# Fitting a helical minibinder to FabR

FabR is a helix-turn-helix transcriptional repressor from Clostridium. The site considered here is mostly helical, with aliphatic and aromatic side chains flanked by lysines and an arginine.

Target sequence: MNKSNNKRYQITDEKIENALLTLLKDKDFNSIYVNDICKEAGIARTSFYSHYDDINDLILKIQKKYSNKIIDILLKNKLSPKDAYTKYFSYIKDHSSFYKAYFMSIDSKILAKTTYDSIFDLYSKPLNDDEIAKRKRKYHMIFIGNGIKSIACKWLFDGCIETPEEMTEILLQEYSYIFSNQNAENI

The starting minibinder had 86 residues and met this site with three helices.

Starting sequence: GGDDEAEELRQAALDVLNDALDALDDAEDAYDDGDIDEDELDDARQDLLHRYLAAVIAYDNAYDDQKDGIFDAVDEFFDRLEERRR

Here is the predicted structure of the unmutated complex.
């Protein structure tokens, strides 16, 4: 294996990703083109196309990379919940320009597409009791997850005034408080 | 592939949730035996709740087949919770 070529490939990927992140500070995602990225990254178009099929492939791979890292932090690194959430908030802060653009972009797309598809599927056939329970669990996960996402979004746009450790304490206390008066058997 | 990735995430989420449930079962036994107090038992309950929240955040950040994998783990977790309540 040629280790020098693998390192150059990784450096070029980092240049392309950083170029996109820089452009996102000043432009909507829909206004960013491959030529803009190449100019910002200081690379030829042939170098871009050796890594990605097009700008949509780039966005997908960055989104998957960030999502996979968050999932690793939360599920695979065998951290305590407090340490996992602190790393989660630290990661979002360290990638704030991407997550600001991502949160602004996904809210409109998710609402338009997911709502139509989910509503149509729900009313297509009668559900048995087990299927109803699974849908309630999914709604519960969506409710909790969107609340946390909204808190993270506000924190980012307010300039990350609280530290990641402080955000973790706020999150854990709010979650514990919400469930402490109802019944310990929610979980 | 995508199926391998979904199964990997299902197993990762299930390991986190089952480890927390096993720890809660152990804490309940220790509490019943008088080896720990109610505050220590509540710590195990809070750990389970916080690990469930981690699975929820992971689900919210996941995409496509990853979401299905994590949801399947949560679904199996709730089946085990219902068995404990009987």
């Amino acid at each position: 294996m040629n280790k020098s070529n693998n390192k150059r490939y990784q450096i070029t990927d980092e240049k392309i990703e950083n170029a996109l992140l820089t452009l996102l500070k000043d432009k909507d995602f829909n206004s960013i083109y491959v030529n803009d990225i190449c100019k910002e990254a200081g690379i030829a178009r042939t170098s871009f196309y050796s890594h990605y099929d097009d700008i949509n492939d780039l966005i997908l791979k960055i989104q998957k990379k960030y999502s996979n890292k968050i999932i690793d932090i939360l599920l695979k690194n065998k951290l305590s919940p407090k340490d996992a959430y602190t790393k989660y908030f630290s990661y979002i802060k360290d990638h704030s320009s991407f997550y600001k653009a991502y949160f602004m972009s996904i809210d409109s797309k998710i609402l338009a597409k997911t709502t139509y598809d989910s509503i149509f599927d729900l009313y297509s056939k009668p559900l048995n009791d087990d299927e109803i329970a699974k849908r309630k669990r999914k709604y519960h996960m969506i409710f909790i997850g969107n609340g946390i996402k909204s808190i993270a979004c506000k924190w980012l746009f307010d300039g990350c005034i609280e530290t990641p450790e402080e955000m973790t304490e706020i999150l854990l206390q709010e979650y514990s408080y919400i469930f402490s008066n109802q019944n310990a058997e929610n979980i | 592939g995508g199926d391998d990735e979904a199964e990997e995430l299902r197993q990762a989420a299930l390991d986190v949730l089952n480890d927390a449930l096993d720890a809660l079962d152990d804490a309940e036994d220790a509490y019943d035996d008088g080896d720990i107090d109610e505050d220590e038992l509540d710590d195990a309950r809070q750990d389970l709740l916080h690990r469930y929240l981690a699975a929820v955040i992971a689900y919210d950040n996941a995409y496509d087949d990853q979401k299905d994998g994590i949801f399947d783990a949560v679904d199996e977790f709730f089946d085990r919770l219902e068995e404990r309540r009987r």

All structures and binding effects below were predicted by a model, and experiments might show something different. Each trial added substitutions to the baseline, the best design up to that point, and they were carried forward only where stated.

## Helix 2 and its neighbors

Trial 1 combined Y52F and V74Q, and predicted binding was much weaker. Without its hydroxyl, binder residue 52 lost a hydrogen bond to target H140, along with its packing there. On helix 3, the glutamine still touched target M141, but a polar amide was probably a poor substitute for valine against methionine.

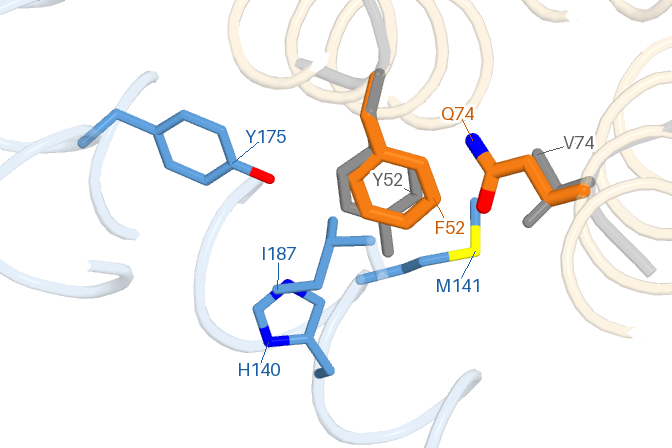
Y52F and V74Q near target H140, M141 and I187, with old side chains in gray, new ones in orange and target residues in blue. These views use one predicted model apiece and draw its polar contacts as dashes; only those that persist from model to model count as bonds in the text.

In trial 2, A54Y and I57W were predicted to destabilize the complex. The tyrosine hydrogen-bonded to the backbone of target L79 and S80, and the tryptophan reached target F89 and L171. However, binder L53 lost its packing against target Y85, I148 and L171, suggesting that the large rings gained contacts at a neighbor's expense.

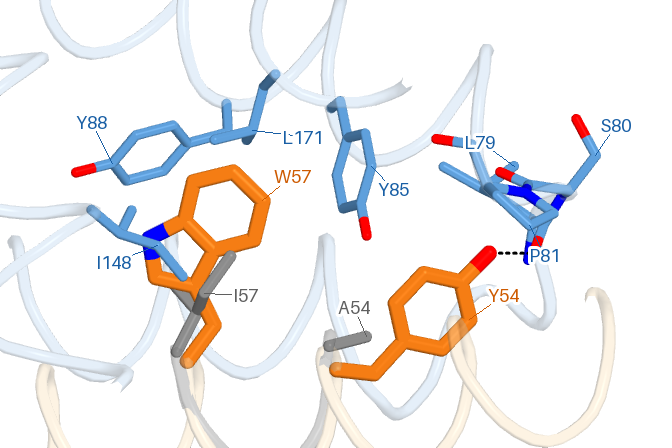
A54Y and I57W among target L79, S80, Y85, Y88 and L171.

Trial 3 made L49V, H50Y and Y59F, leaving predicted binding about the same. The shorter valine kept target Y175 but lost I187. Binder Y50 lay against target P81 and L172 as histidine had, and binder F59 still met target M141, so these ring exchanges largely preserved the interface.

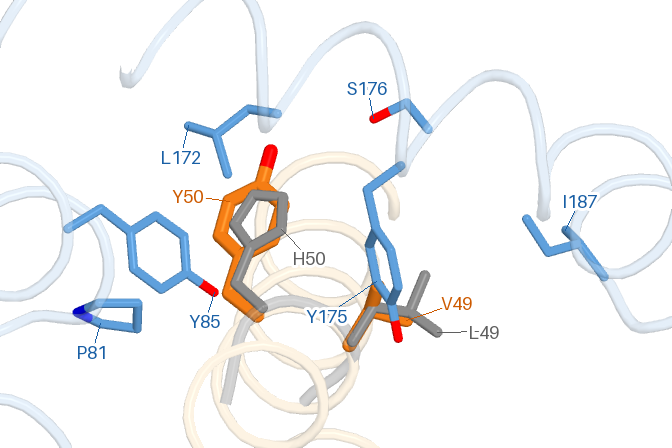
H50Y and L49V beside target P81, L172, Y175 and I187.

With A13K and A58I in trial 4, predicted binding was far weaker. Binder A58 had rested against target L74 and L75, while A13 on helix 1 had grazed that same L75. The variant could not be placed reliably, so crowding by the larger side chains is only a possible explanation.

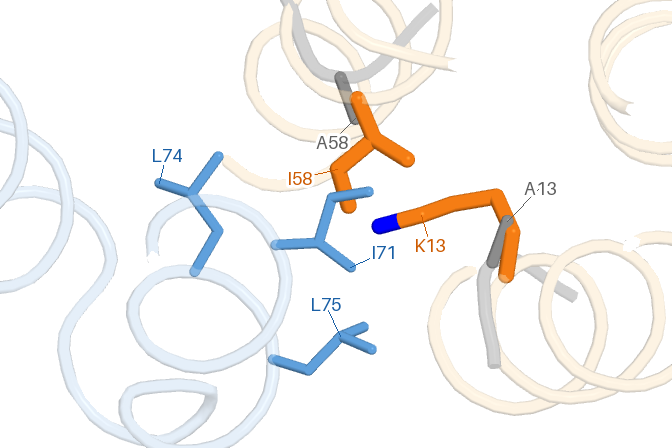
A58I and A13K with target I71, L74 and L75.

Trial 5 paired L48Q with Y52F, and the predicted stability of the complex was essentially unchanged. The glutamine traded packing on target I187 for a hydrogen bond to the backbone of target A184. This time binder F52 stayed against target H140. The hydroxyl thus seemed dispensable, making V74Q the likelier problem in trial 1, although L48Q may have compensated here.

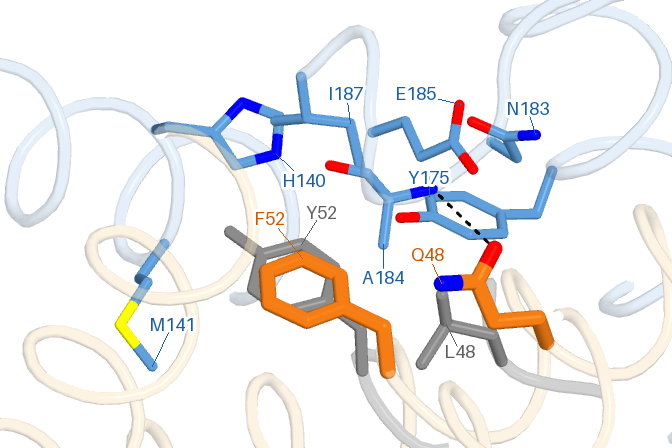
Y52F and L48Q near target H140, A184 and I187.

## Helix 3 alongside helix 2

In trial 6, V56Q and F71K were predicted to destabilize the complex greatly. Binder F71 had lain against target K134, R137, K138 and M141, whereas the lysine found no lasting partner, perhaps repelled by the positive charges. Binder Q56 kept target I144 but lost M141. The binder also shifted, and its D75 and D79 lost salt bridges to target K134 and R137, respectively.

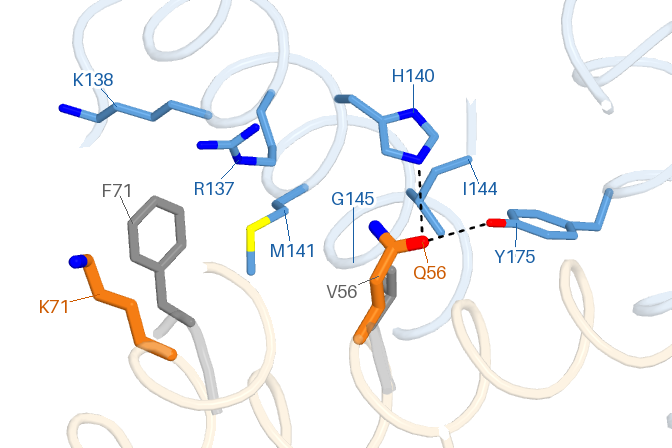
V56Q and F71K with target R137, K138, M141 and I144.

Trial 7 introduced A58L and R85N, and predicted binding was weaker. The leucine touched target I71 instead of L74 and L75, while binder E8 and A12 lost interactions with target K76. As in trial 4, extra bulk at position 58 may have disturbed the fit, though the asparagine also gave up the arginine's contact with target E185.

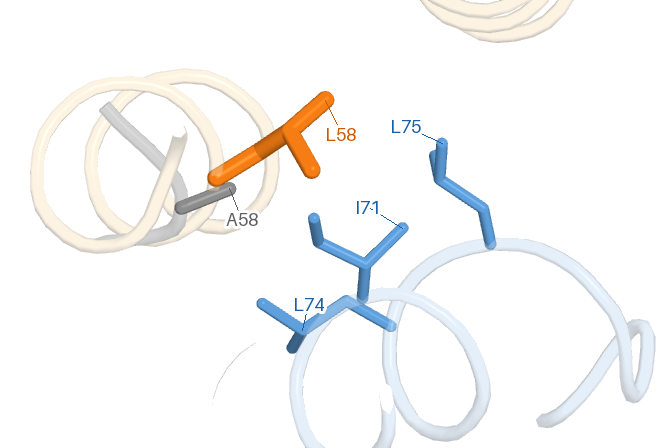
A58L beside target I71, L74 and L75.

I70K and F71M, in trial 8, gave much weaker predicted binding. Binder I70 had covered target L75, and F71 had occupied the patch around target M141. Neither replacement held a consistent contact. A charge probably suited the leucine surface poorly, and flexible methionine may not have replaced a flat ring, but the effects could not be separated.

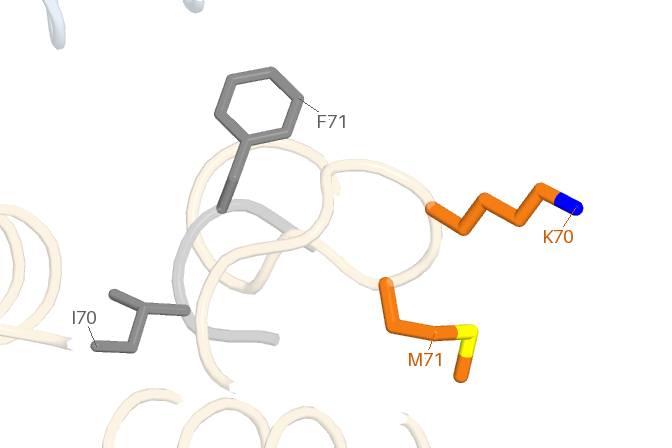
F71M and I70K, with the old binder overlaid on the new pose and no target residue near enough to draw.

## The loop, helix 2 and the charged edge

Trial 9 combined L49V with Y63I, and predicted binding was stronger. Binder V49 only brushed target F179 and I187, while I63 in the loop stayed against target K64. Elsewhere, binder E5 gained a salt bridge to target K64 and binder Q66 a hydrogen bond to target S67, although binder L53 lost some packing. Since L49V had been part of a neutral trial, the smaller loop residue may have helped its surroundings settle. Both substitutions entered the baseline.

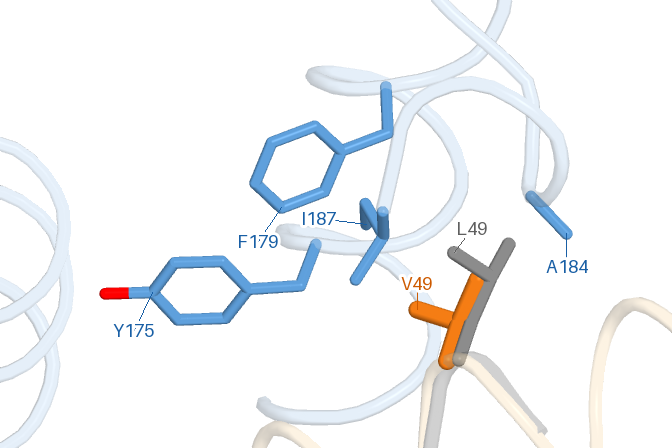
L49V near target Y175, F179 and I187.

In trial 10, I57R, D60T and F71I were predicted to destabilize the complex severely. No dependable bound structure emerged, so only the old contacts offer clues. Binder I57 had sat among target L74, Y85, Y88 and I148, a hydrophobic pocket likely to resist arginine. The substitutions also removed the ring at position 71 and the acid that had paired with target K149.

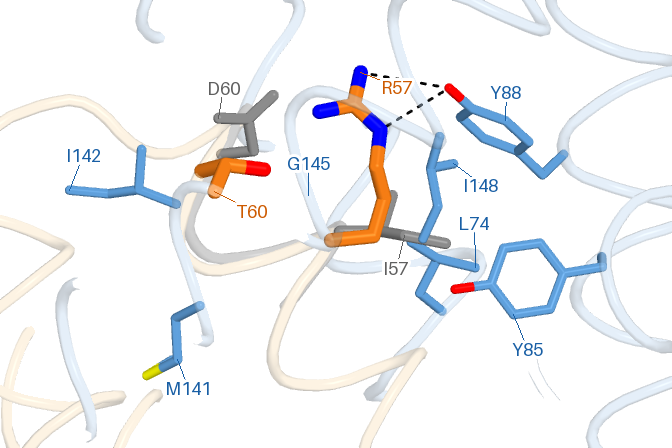
I57R and D60T with target L74, Y85, Y88, G145 and I148.

Trial 11 made D79M and E82A, which weakened predicted binding. Both acids on helix 3 had formed salt bridges with target R137, and neither neutral replacement stayed in contact with the target. This edge of the site appeared to reward complementary charge.

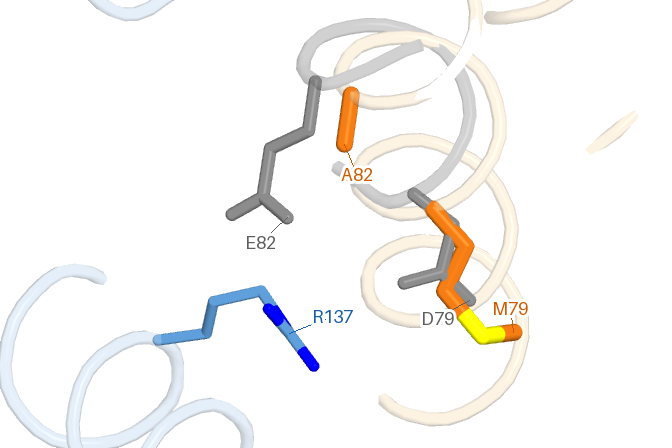
D79M and E82A beside target R137.

With H50K and R51A in trial 12, predicted binding hardly moved. The lysine preserved packing against target P81 and L172, presumably through its hydrocarbon stem. The alanine gave up a hydrogen bond to the backbone of target L79. Either that bond mattered little, or new contacts offset it, such as one from binder Q46 to the backbone of target S176.

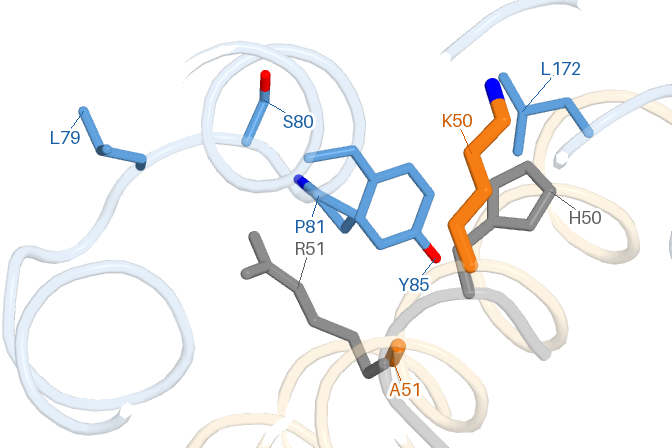
H50K and R51A near target L79, P81 and L172.

Trial 13 brought together Y59L, A62K and I63Q, and predicted binding was far weaker. Binder Y59 had contacted target M141, binder A62 had skimmed target S67 and I71, and binder I63 had leaned on target K64. With the variant's placement uncertain, the contacts could not identify a cause.

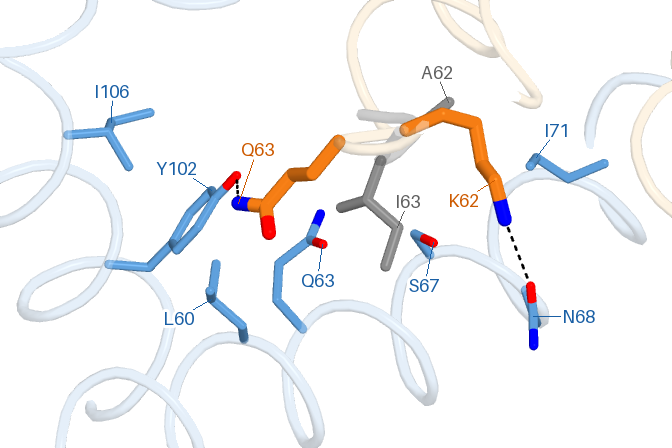
I63Q and A62K with target L60, Q63, S67 and I71.

In trial 14, E5F and I63A were predicted to destabilize the complex. The phenylalanine met target N68, giving up the salt bridge to target K64. The alanine still touched that lysine but offered less surface. A new bridge to it from binder D65 apparently did not make up the difference.

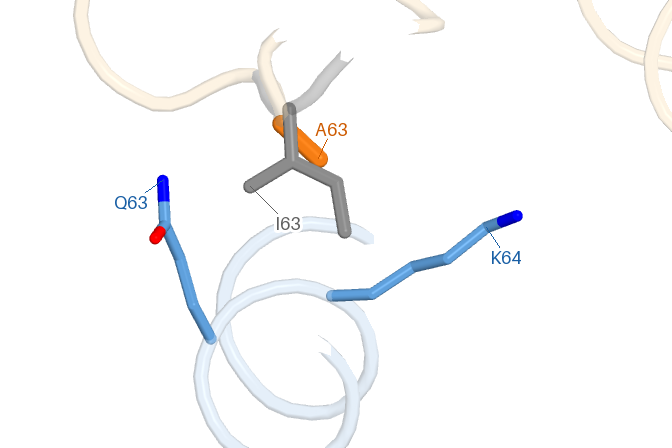
Binder I63A beside target Q63 and K64.

## The end of helix 2 and nearby positions

Trial 15 introduced H50Y, Y59F and N61F, which were predicted to stabilize the complex. Binder positions 50 and 59 kept their contacts, as in trial 3. Binder F61 retained the asparagine's contact with target I70 and extended into an aromatic cluster of target Y88, Y99, Y102 and F103. Filling that pocket was the likeliest source of the gain, and all three substitutions joined the baseline.

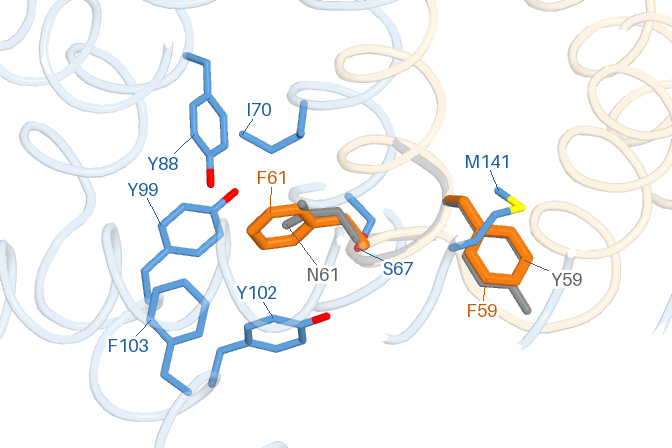
N61F and Y59F with target Y88, Y99, Y102, F103 and M141.

Y52F, F61S and F78Q followed in trial 16, and predicted binding was weaker. The serine reached target I70 but none of the aromatic cluster, supporting the case for a ring at position 61. The other changes may also have mattered: binder F52 lost the hydrogen bond to target H140, and binder Q78 exchanged packing on target I187 for a hydrogen bond to its backbone.

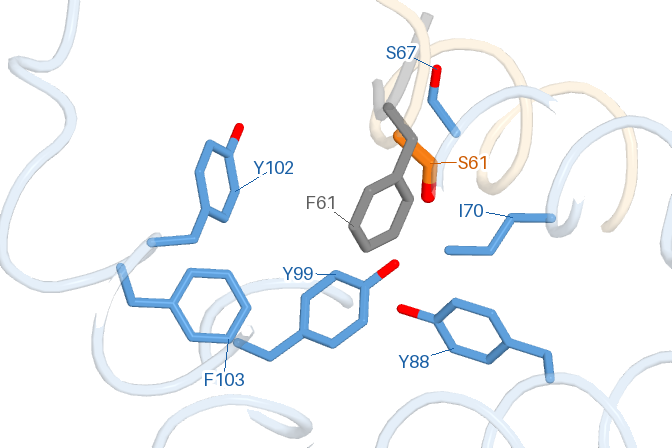
F61S with target I70, Y88, Y99, Y102 and F103.

Trial 17 paired D60L with F78L, with little change in predicted binding. Binder D60 was by then only loosely engaged, and leucine packed against target I142, G145, N146 and K149. Meanwhile, binder positions 77 and 78 lost target I187, and binder E8 lost its salt bridge to target K76. Gains and losses may have cancelled.

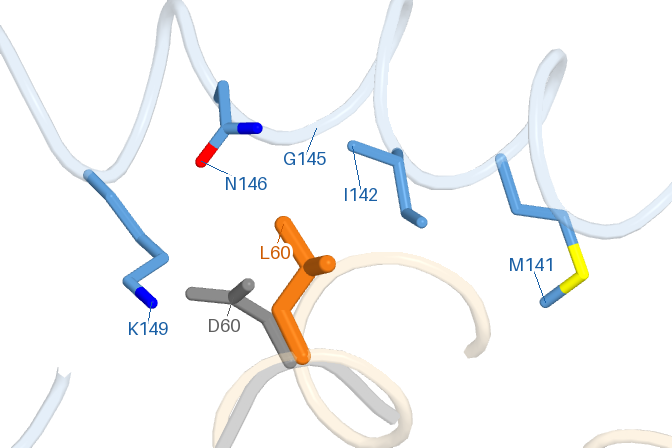
D60L near target I142, G145, N146 and K149.

In trial 18, A54L and D60M made predicted binding stronger. The methionine covered the same target patch as leucine had, and added a backbone-mediated hydrogen bond with target Y102. Binder L54 lay against target P81 and Y85, and its neighbor L53 regained contact with that tyrosine. Moderate growth at position 54 seemed easier to accommodate than the large rings of trial 2, though neither substitution was tested alone. Both were kept.

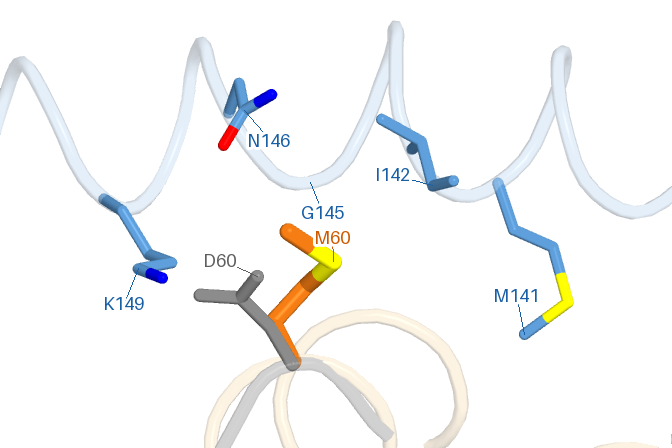
D60M near target I142, G145, N146 and K149.

## The whole interface

The best design came from trial 18 and carried L49V, H50Y, A54L, Y59F, D60M, N61F and Y63I. Its interface was modelled with confidence, and its predicted binding was much stronger than that of the starting design.

Final sequence: GGDDEAEELRQAALDVLNDALDALDDAEDAYDDGDIDEDELDDARQDLVYRYLLAVIAFMFAIDDQKDGIFDAVDEFFDRLEERRR

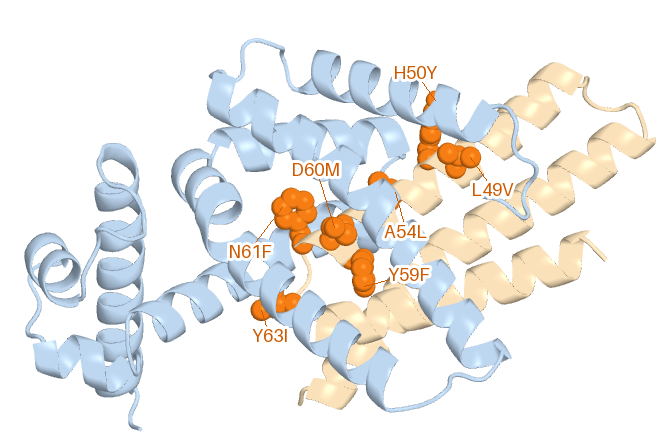
The final complex, with the target in pale blue, the binder in pale orange and side chains that differ from the start as orange spheres.

Because substitutions came in groups, the preferences of single positions remain inferences. The predictions favored a hydrophobic face on binder helix 2: leucine at 54 against target P81 and Y85, isoleucine at 57 beside target Y88 and I148, methionine at 60 over target G145, and phenylalanine at 61 in the aromatic cluster. They also favored a small alanine at 58 and an isoleucine in the loop at 63, while position 50 accepted histidine, tyrosine or lysine.

On binder helix 3, they favored nonpolar I70, F71 and V74 against target L75 and M141, with acids at 79 and 82 facing target R137. Designs fared worse in the predictions when they removed those acids, enlarged position 58, put large rings at both 54 and 57, or placed polar or charged side chains at binder positions 56, 57, 70, 71 or 74.